# The interface between a helical minibinder and DnaJ homolog subfamily B member 9

The starting design was a 91-residue minibinder that laid its first and fourth helices against DnaJ homolog subfamily B member 9. All structures and outcomes described here are unverified computational predictions, not measurements.

Target sequence: MANKRDYYEILGIKRNASEKEIKKAFRNLAIKYHPDKNKDPGAEDKFREIATAYDVLSDKEKRKQYDQFGETDNMANKFTNANFQDIFSNFEDIFQMW

Starting design: SPPTPAEKAAQMLIRQGEKHTKLAKSLLENDPKFMEKITPKEEKKLKELIKEVEKLREELKKKVDLKVMLKLMVATVQIINILEEVQKRIQ

Predicted starting complex, target first:
């Protein structure tokens, strides 16, 4: 059995988290773990991990699928070999204010 | 040729940085309720972030660079966080 953390645990939020809470959690983790500020080996991998969780939980349809069926290979692999710079193209919504 | 995904992401980050620095400057200059509720520490940090975002935007316009993109994203998000916290105090 793989030792996977679930996406809610990765973002440090509850399973009933609102869209606002998910967005805020990602913002704070992105600040903490972006490679320029966090020099630890594996900071880039941690940033990919939080990006994967955010990609699924921030989209209502992907979140429903994840909540019902768990992580799929498509979810898990989206950012593992992707150009790290391309991650940002999916996350413009983090800049929306309430 | 069409922009690469990295170039598209850089363009988006430049646009978001501009949007939020313009909003932050307008609130600092033109909104008495915002100025009543922002703390001196937050005001100092907000002004520093505005200058940082403007500098990083100009750097990114010259060359797509992952470190510059990450710094710009973080600085812009930090602006947003301050604006949201102050707005909560107004309401």

The binder's fourth helix ran along a largely nonpolar surface that included the target's Ile31, Pro35, Phe47, Phe88, Phe95 and Met97, and formed salt bridges with the target's Asp36 and Arg27. The first helix lay alongside, meeting the target between Gln85 and Met97. Each trial altered the best design so far, termed the parent sequence, and was compared with it.

## The central surface and its polar borders

The first trial put lysine in place of Ala9 and alanine in place of Met73. Ala9 had only grazed the target, whereas Met73 had rested against the target's Phe47, Phe88, Ile94 and Phe95. The variant's affinity was estimated to be close to that of the parent sequence, which was retained. Ala73 reached only Phe88, and binder residues 66, 71 and 74 also lost contacts, but Lys9 met the target's Ser89 and formed a salt bridge with its Asp86. A gain may have offset a loss, although neither change was tested alone.

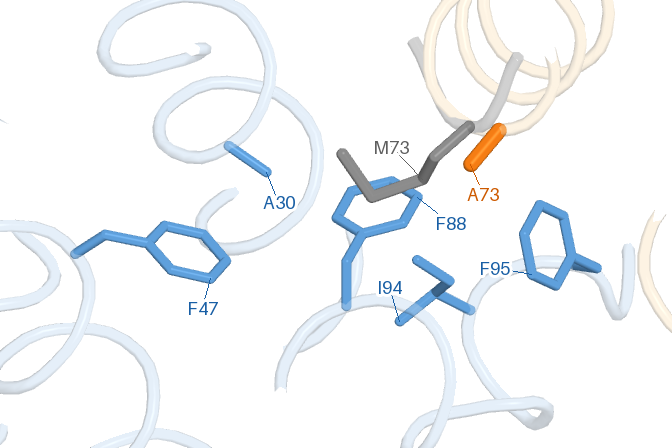
Alanine in place of Met73 near the target's Phe47, Phe88, Ile94 and Phe95, with the old side chain gray, the new one orange and the target's residues blue. Here and below, any dashes link polar atoms that lie close in one sampled model; some don't hold up in repeat predictions, and the text doesn't count them.

The second trial placed aspartate in place of Glu84, the binder's salt-bridge partner for the target's Arg27. The predicted consequence was weakened binding, and the change was discarded. Asp84 made only marginal contact with the target's Arg27 and Met97. It kept the negative charge but, being one methylene group shorter, probably could not bring it close enough.

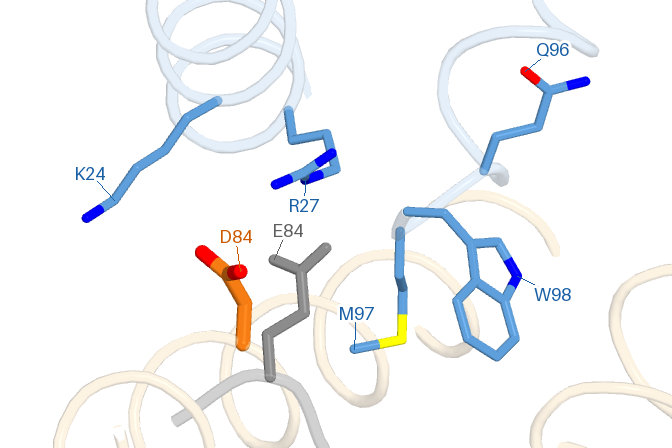
Aspartate in place of Glu84, with the target's Arg27, Met97 and Trp98.

Isoleucine was next tried in place of Gln16, which had hydrogen-bonded to the target's Glu92 and lain against its Phe95. The expectation from the model was weaker binding, so the parent sequence stood. Ile16 touched both residues but could not form the hydrogen bond, and the binder's Met12 lost contact with Phe95. A nonpolar group was presumably a poor neighbor for the carboxylate.

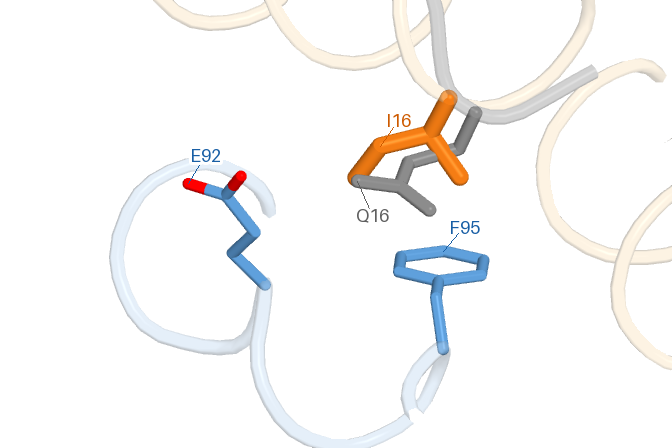
Isoleucine in place of Gln16, with the target's Glu92 and Phe95.

The fourth trial combined valine in place of Met12 with valine in place of Glu84. Met12 had covered the target's Phe88, Glu92 and Phe95, and Glu84 had paired with its Arg27. The changes were predicted to weaken binding greatly and were rejected. The variant could not be placed reliably on the target, so its contacts were unknown. Shortened reach at position 12 and lost charge at position 84 were both plausible causes.

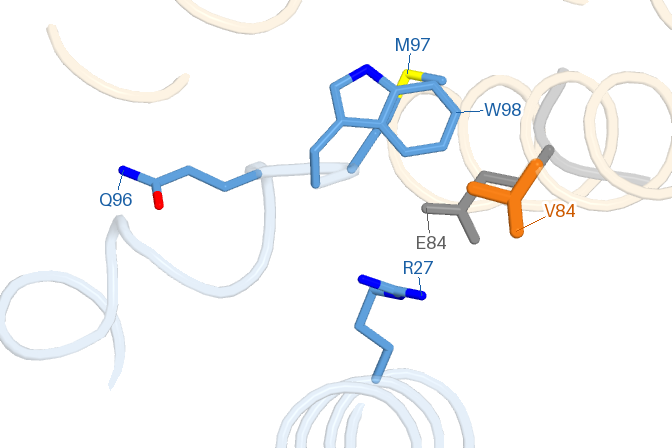
Valine in place of Glu84, with the target's Arg27, Met97 and Trp98.

The fifth trial introduced methionine in place of Gln16, the residue bonded to the target's Glu92 and resting on its Phe95. With this change, predicted affinity fell, and glutamine was kept. Met16 touched both residues without a hydrogen bond, and the distant salt bridge from the binder's Lys71 to the target's Asp36 disappeared. Since branched and flexible nonpolar replacements both fared worse, the glutamine amide probably mattered in its own right.

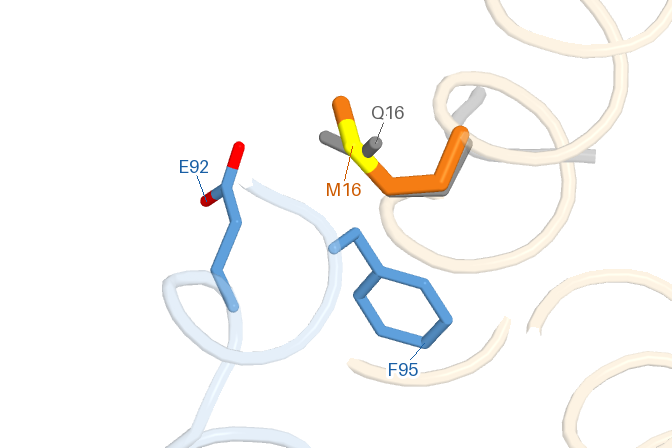
Methionine in place of Gln16, with the target's Glu92 and Phe95.

## Along the fourth helix

Tyrosine in place of Ile80 was then paired with tryptophan in place of Asn81. Ile80 had contacted the target's Phe95 and Met97, and Asn81 had hydrogen-bonded to its Lys24. The variant's affinity was estimated to be far below that of the parent sequence, and it was set aside. No dependable bound arrangement emerged. Adjacent aromatic rings may have been too bulky, but neither could be blamed individually.

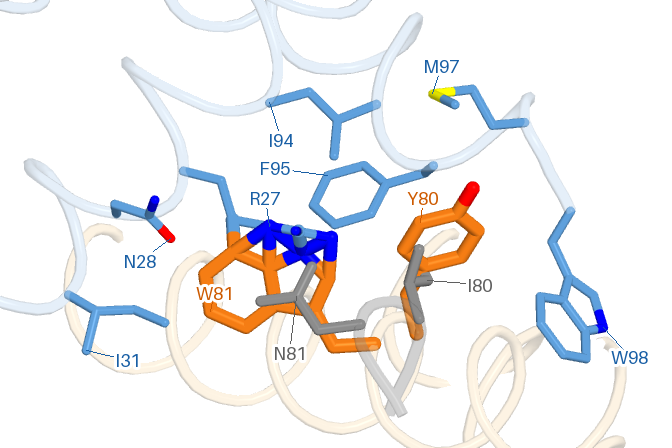
Tyrosine in place of Ile80 and tryptophan in place of Asn81, with the target's Arg27, Ile31, Phe95 and Met97.

The seventh trial put phenylalanine in place of Leu70, which had nestled among the target's Pro35, Phe84 and Phe88. The modelled consequence was preserved binding, and the parent sequence remained. Phe70 kept those neighbors and added the target's His34 and Phe47, while the binder's Met73 reached the target's Ala30. The site evidently had room for a ring, but the wider contact brought no clear benefit.

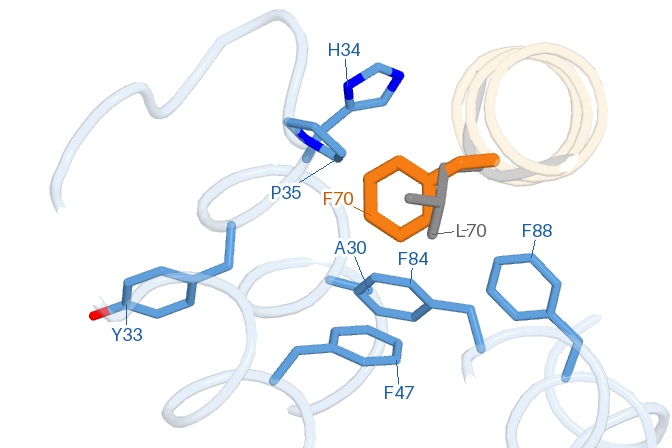
Phenylalanine in place of Leu70, with the target's His34, Pro35, Phe47, Phe84 and Phe88.

Arginine in place of Glu84 reversed the charge of the residue paired with the target's Arg27. Binding was expected to be much weaker, and the change was dropped. Arg84 lay against the target's Met97 and hydrogen-bonded to its backbone, but brought positive charge close to Arg27; the binder's Leu66 also parted from the target's Gln85. Repulsion replacing attraction would explain why arginine cost more than aspartate had.

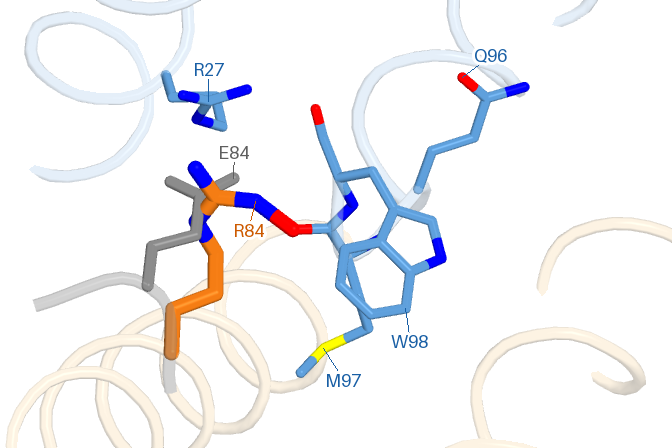
Arginine in place of Glu84, with the target's Arg27, Gln96 and Met97.

## The flanks of the first helix

The ninth trial placed methionine in place of Leu23, which had just brushed the target's Met97. The change was predicted to leave binding essentially unaltered and was not adopted. Met23 was equally remote from Met97, suggesting that this position lay too far out to contribute much.

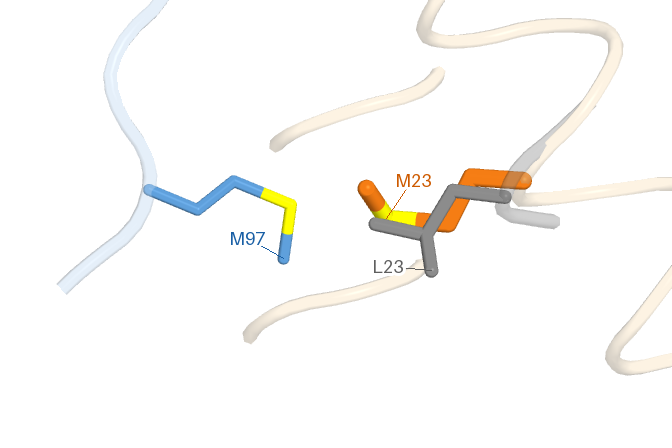
Methionine in place of Leu23, with the target's Met97.

Threonine in place of Ala6 was combined with phenylalanine in place of Leu23. Ala6 had touched the target's Gln85, and Leu23 had skimmed its Met97. With these changes, computed affinity held steady, and the parent sequence was kept. Thr6 still met Gln85 and Phe23 still scarcely reached Met97, so the added bulk apparently found nothing new to engage.

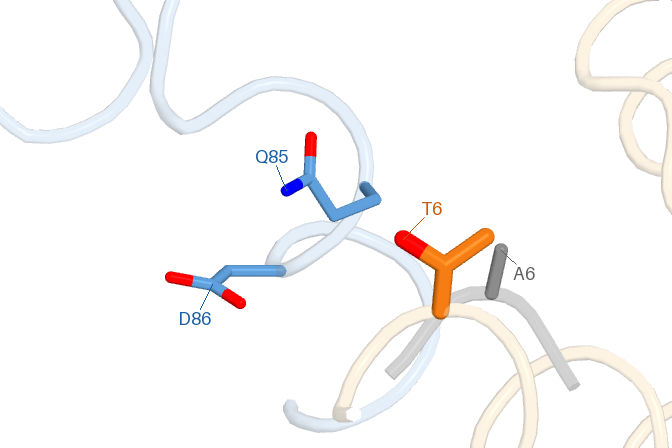
Threonine in place of Ala6, with the target's Gln85 and Asp86.

## The surfaces around the target's Phe88 and Phe95

The eleventh trial introduced isoleucine in place of both Leu70 and Val74. Leu70 had contacted the target's Pro35, Phe84 and Phe88, and Val74 its Ile31 and His34. The variant's affinity was estimated to be far higher than that of the parent sequence, and it became the new parent.

Ile70 exchanged the target's Phe84 for Phe47, while Ile74 extended to the target's Ala30. The binder's Lys71 and Met73 gained the target's Pro35 and Phe26, respectively, although its His20 lost Met97 and its Val77 lost Ile31. The isoleucines probably fitted this nonpolar surface more closely. Their separate contributions were unresolved, and reaching Phe47 had not been sufficient for Phe70.

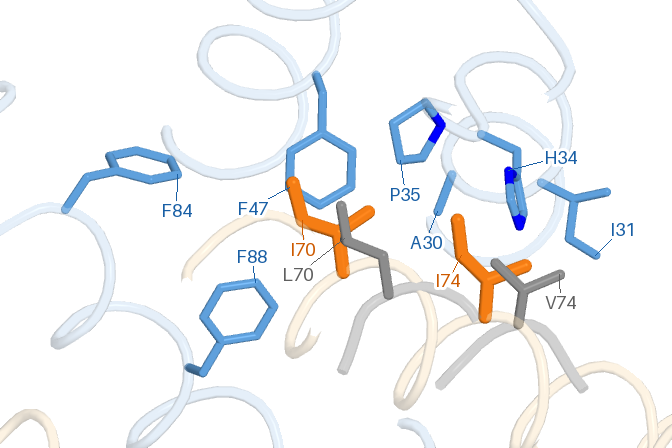
Isoleucine in place of Leu70 and Val74, with the target's Ala30, Ile31, His34, Pro35, Phe47 and Phe88.

On this background, serine in place of Arg15 was tested with leucine in place of Ile80. Arg15 had formed a salt bridge with the target's Glu92, and Ile80 had lain against its Phe95 and Met97. The predicted consequence was sharply weakened binding, and neither change was retained. Ser15 made no lasting contact, Leu80 kept its predecessor's partners, and the binder's Val77 lost the target's Ile94. The missing salt bridge was the most visible explanation, but leucine's different shape could also have contributed.

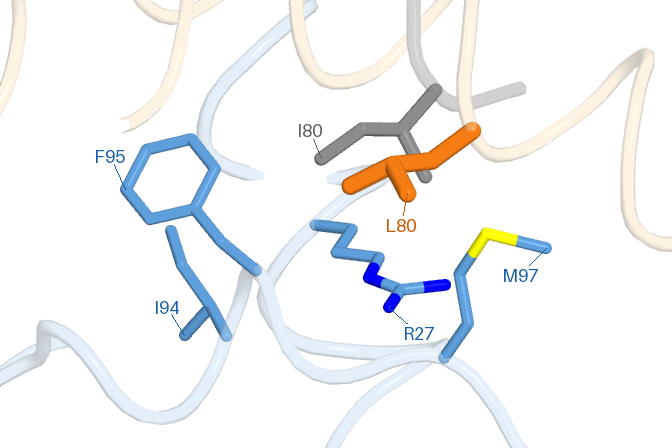
Leucine in place of Ile80, with the target's Ile94, Phe95 and Met97.

The thirteenth trial put glycine in place of Ala9, which in this parent sequence rested on the target's Phe88 and Ser89. The model indicated stronger binding, and the glycine was carried forward. Gly9 itself hardly touched either residue. Elsewhere, the binder's Met12 gained the target's Phe91, His20 regained Met97 and Glu84 shifted from Met97 to Trp98, while Lys71 packed less against Asp36. Glycine usually destabilizes helices, but removing the methyl group may have let this one settle differently. The earlier tolerance of lysine, in another background, argued against a simple lack of room.

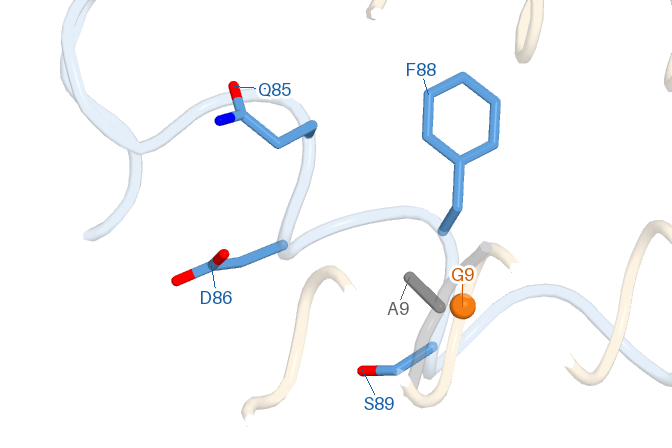
Glycine in place of Ala9, with the target's Phe88 and Ser89.

## The target's loops and the adjoining nonpolar surface

Arginine was next placed in place of Lys67, which had leaned on the target's Pro35. The change was predicted to leave binding about the same and was not kept. Arg67 preserved that contact and added a salt bridge to the target's Asp36. Such a pair on an exposed loop may gain little over contact with water.

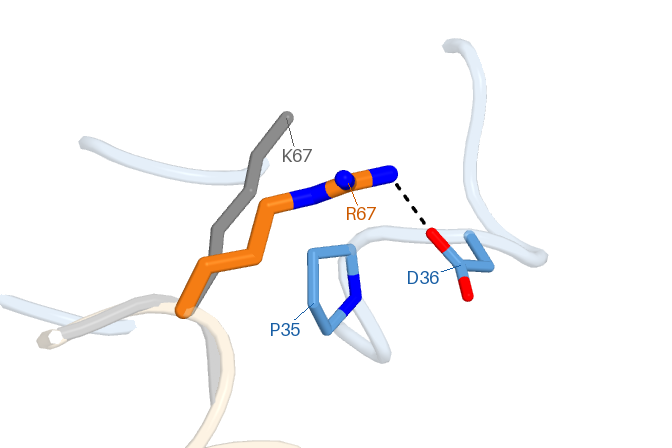
Arginine in place of Lys67, with the target's Pro35 and Asp36.

The fifteenth trial combined alanine in place of Val77 with lysine in place of Glu84. Val77 had contacted the target's Arg27, Ile94 and Phe95; Glu84 had paired with Arg27, lain against the target's Trp98 and hydrogen-bonded to its backbone. With these changes, predicted affinity fell steeply, and the parent sequence stood. The model found no trustworthy placement for the variant. Repulsion from Arg27 would fit the result with Arg84, although a cavity at position 77 might also have contributed.

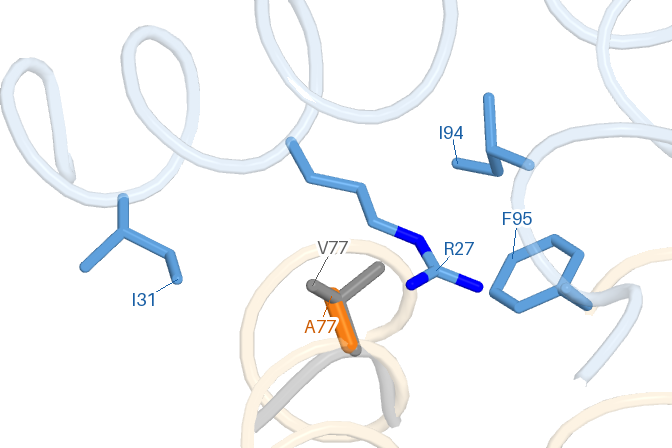
Alanine in place of Val77, with the variant laid onto the earlier design's pose beside the target's Arg27, Ile94 and Phe95.

Isoleucine in place of Lys67 was then paired with glutamate in place of Gln78. The original residues had touched the target's Pro35 and Ile31, respectively. The variant's affinity was estimated to be similar to that of the parent sequence, which was retained. Glu78 kept Ile31 and formed a salt bridge with the target's Lys37, but Ile67 drew back from Pro35 and the binder's Lys71 lost the target's His34. These peripheral effects may have been small or may have cancelled.

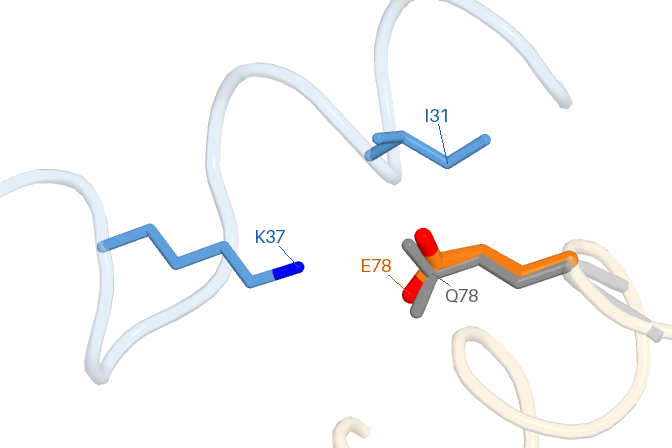
Glutamate in place of Gln78, with the target's Ile31 and Lys37.

The seventeenth trial introduced valine in place of Ala6 and glycine in place of Met12. Ala6 had touched the target's Gln85 and made a backbone hydrogen bond to its Asp86, while Met12 had spanned its Phe91, Glu92 and Phe95. The computed consequence was greatly weakened binding, and both changes were discarded. Val6 kept Gln85 but lost the hydrogen bond, and Gly12 made no sustained contact. The binder's Lys8 gained the target's Ser89, while Glu84 lost its packing against Trp98. Removing the methionine plausibly left aromatic surface uncovered, although that change was not isolated.

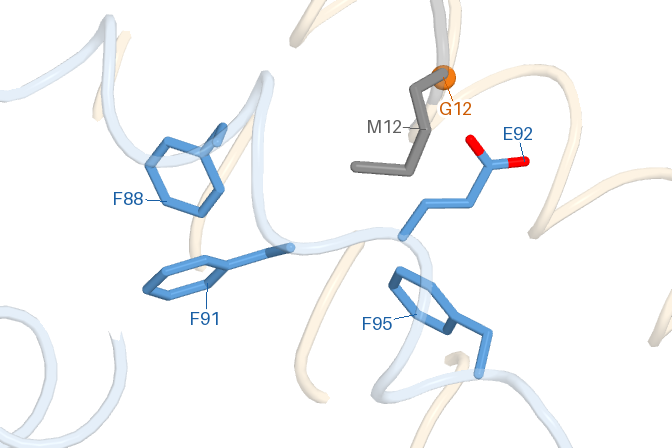
Glycine in place of Met12, with the target's Phe91, Glu92 and Phe95.

Phenylalanine was then tried in place of Val77, which had sat against the target's Arg27, Ile94 and Phe95. Binding was expected to weaken markedly, and valine was kept. Phe77 additionally reached the target's Phe26, Ala30 and Ile31, but the binder's Lys67, Met73 and Glu84 lost packing against the target's Pro35, Ile94 and Trp98, respectively. The ring probably acted as a wedge, enlarging its own contact while displacing the rest of the helix.

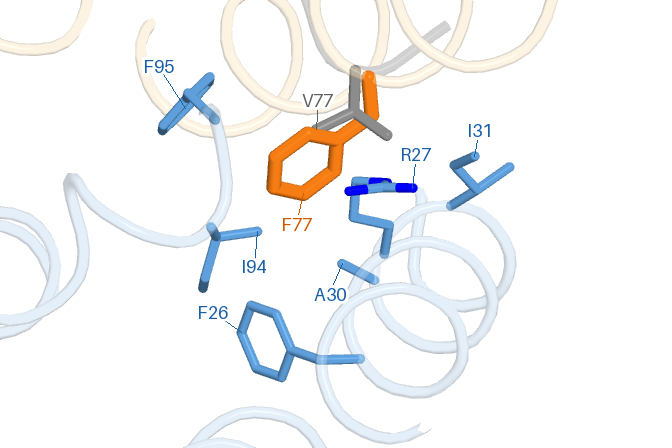
Phenylalanine in place of Val77, with the target's Phe26, Arg27, Ala30, Ile31, Ile94 and Phe95.

## Requirements of the target

The best design came from the thirteenth trial and carried glycine in place of Ala9 and isoleucine in place of Leu70 and Val74. Its interface was modelled with confidence, and it was predicted to bind far more strongly than the starting design.

Final design: SPPTPAEKGAQMLIRQGEKHTKLAKSLLENDPKFMEKITPKEEKKLKELIKEVEKLREELKKKVDLKVMIKLMIATVQIINILEEVQKRIQ

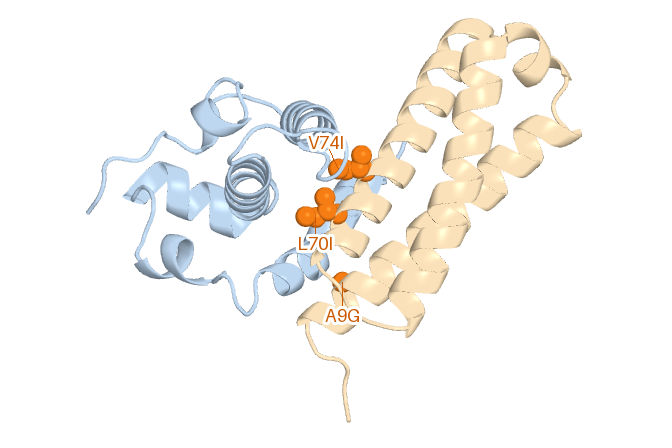
The whole final complex, with the target pale blue, the binder pale orange and the side chains that differ from the start as orange spheres.

The predictions favored a closely fitted aliphatic face on the binder's fourth helix: isoleucines at 70 and 74 against the target's Ala30, Ile31, Pro35, Phe47 and Phe88, followed by a compact valine at 77 and isoleucine at 80 against its Phe95. Met73 lay at the center of this face, although its replacement was tolerated alongside Lys9. On the first helix, they favored glycine at 9 and, on the evidence of paired changes, a long nonpolar side chain at 12.

Among polar residues, the predictions favored glutamate at binder position 84, with the charge and length to reach the target's Arg27, and glutamine at 16 to hydrogen-bond to the target's Glu92, probably supported by the binder's Arg15. Changes at binder positions 23 and 67, and added salt bridges to the target's Asp36 and Lys37, offered no evident advantage. The features to avoid were a shortened or positive side chain at 84, a nonpolar one at 16, an aromatic ring at 77 and paired aromatic rings at 80 and 81.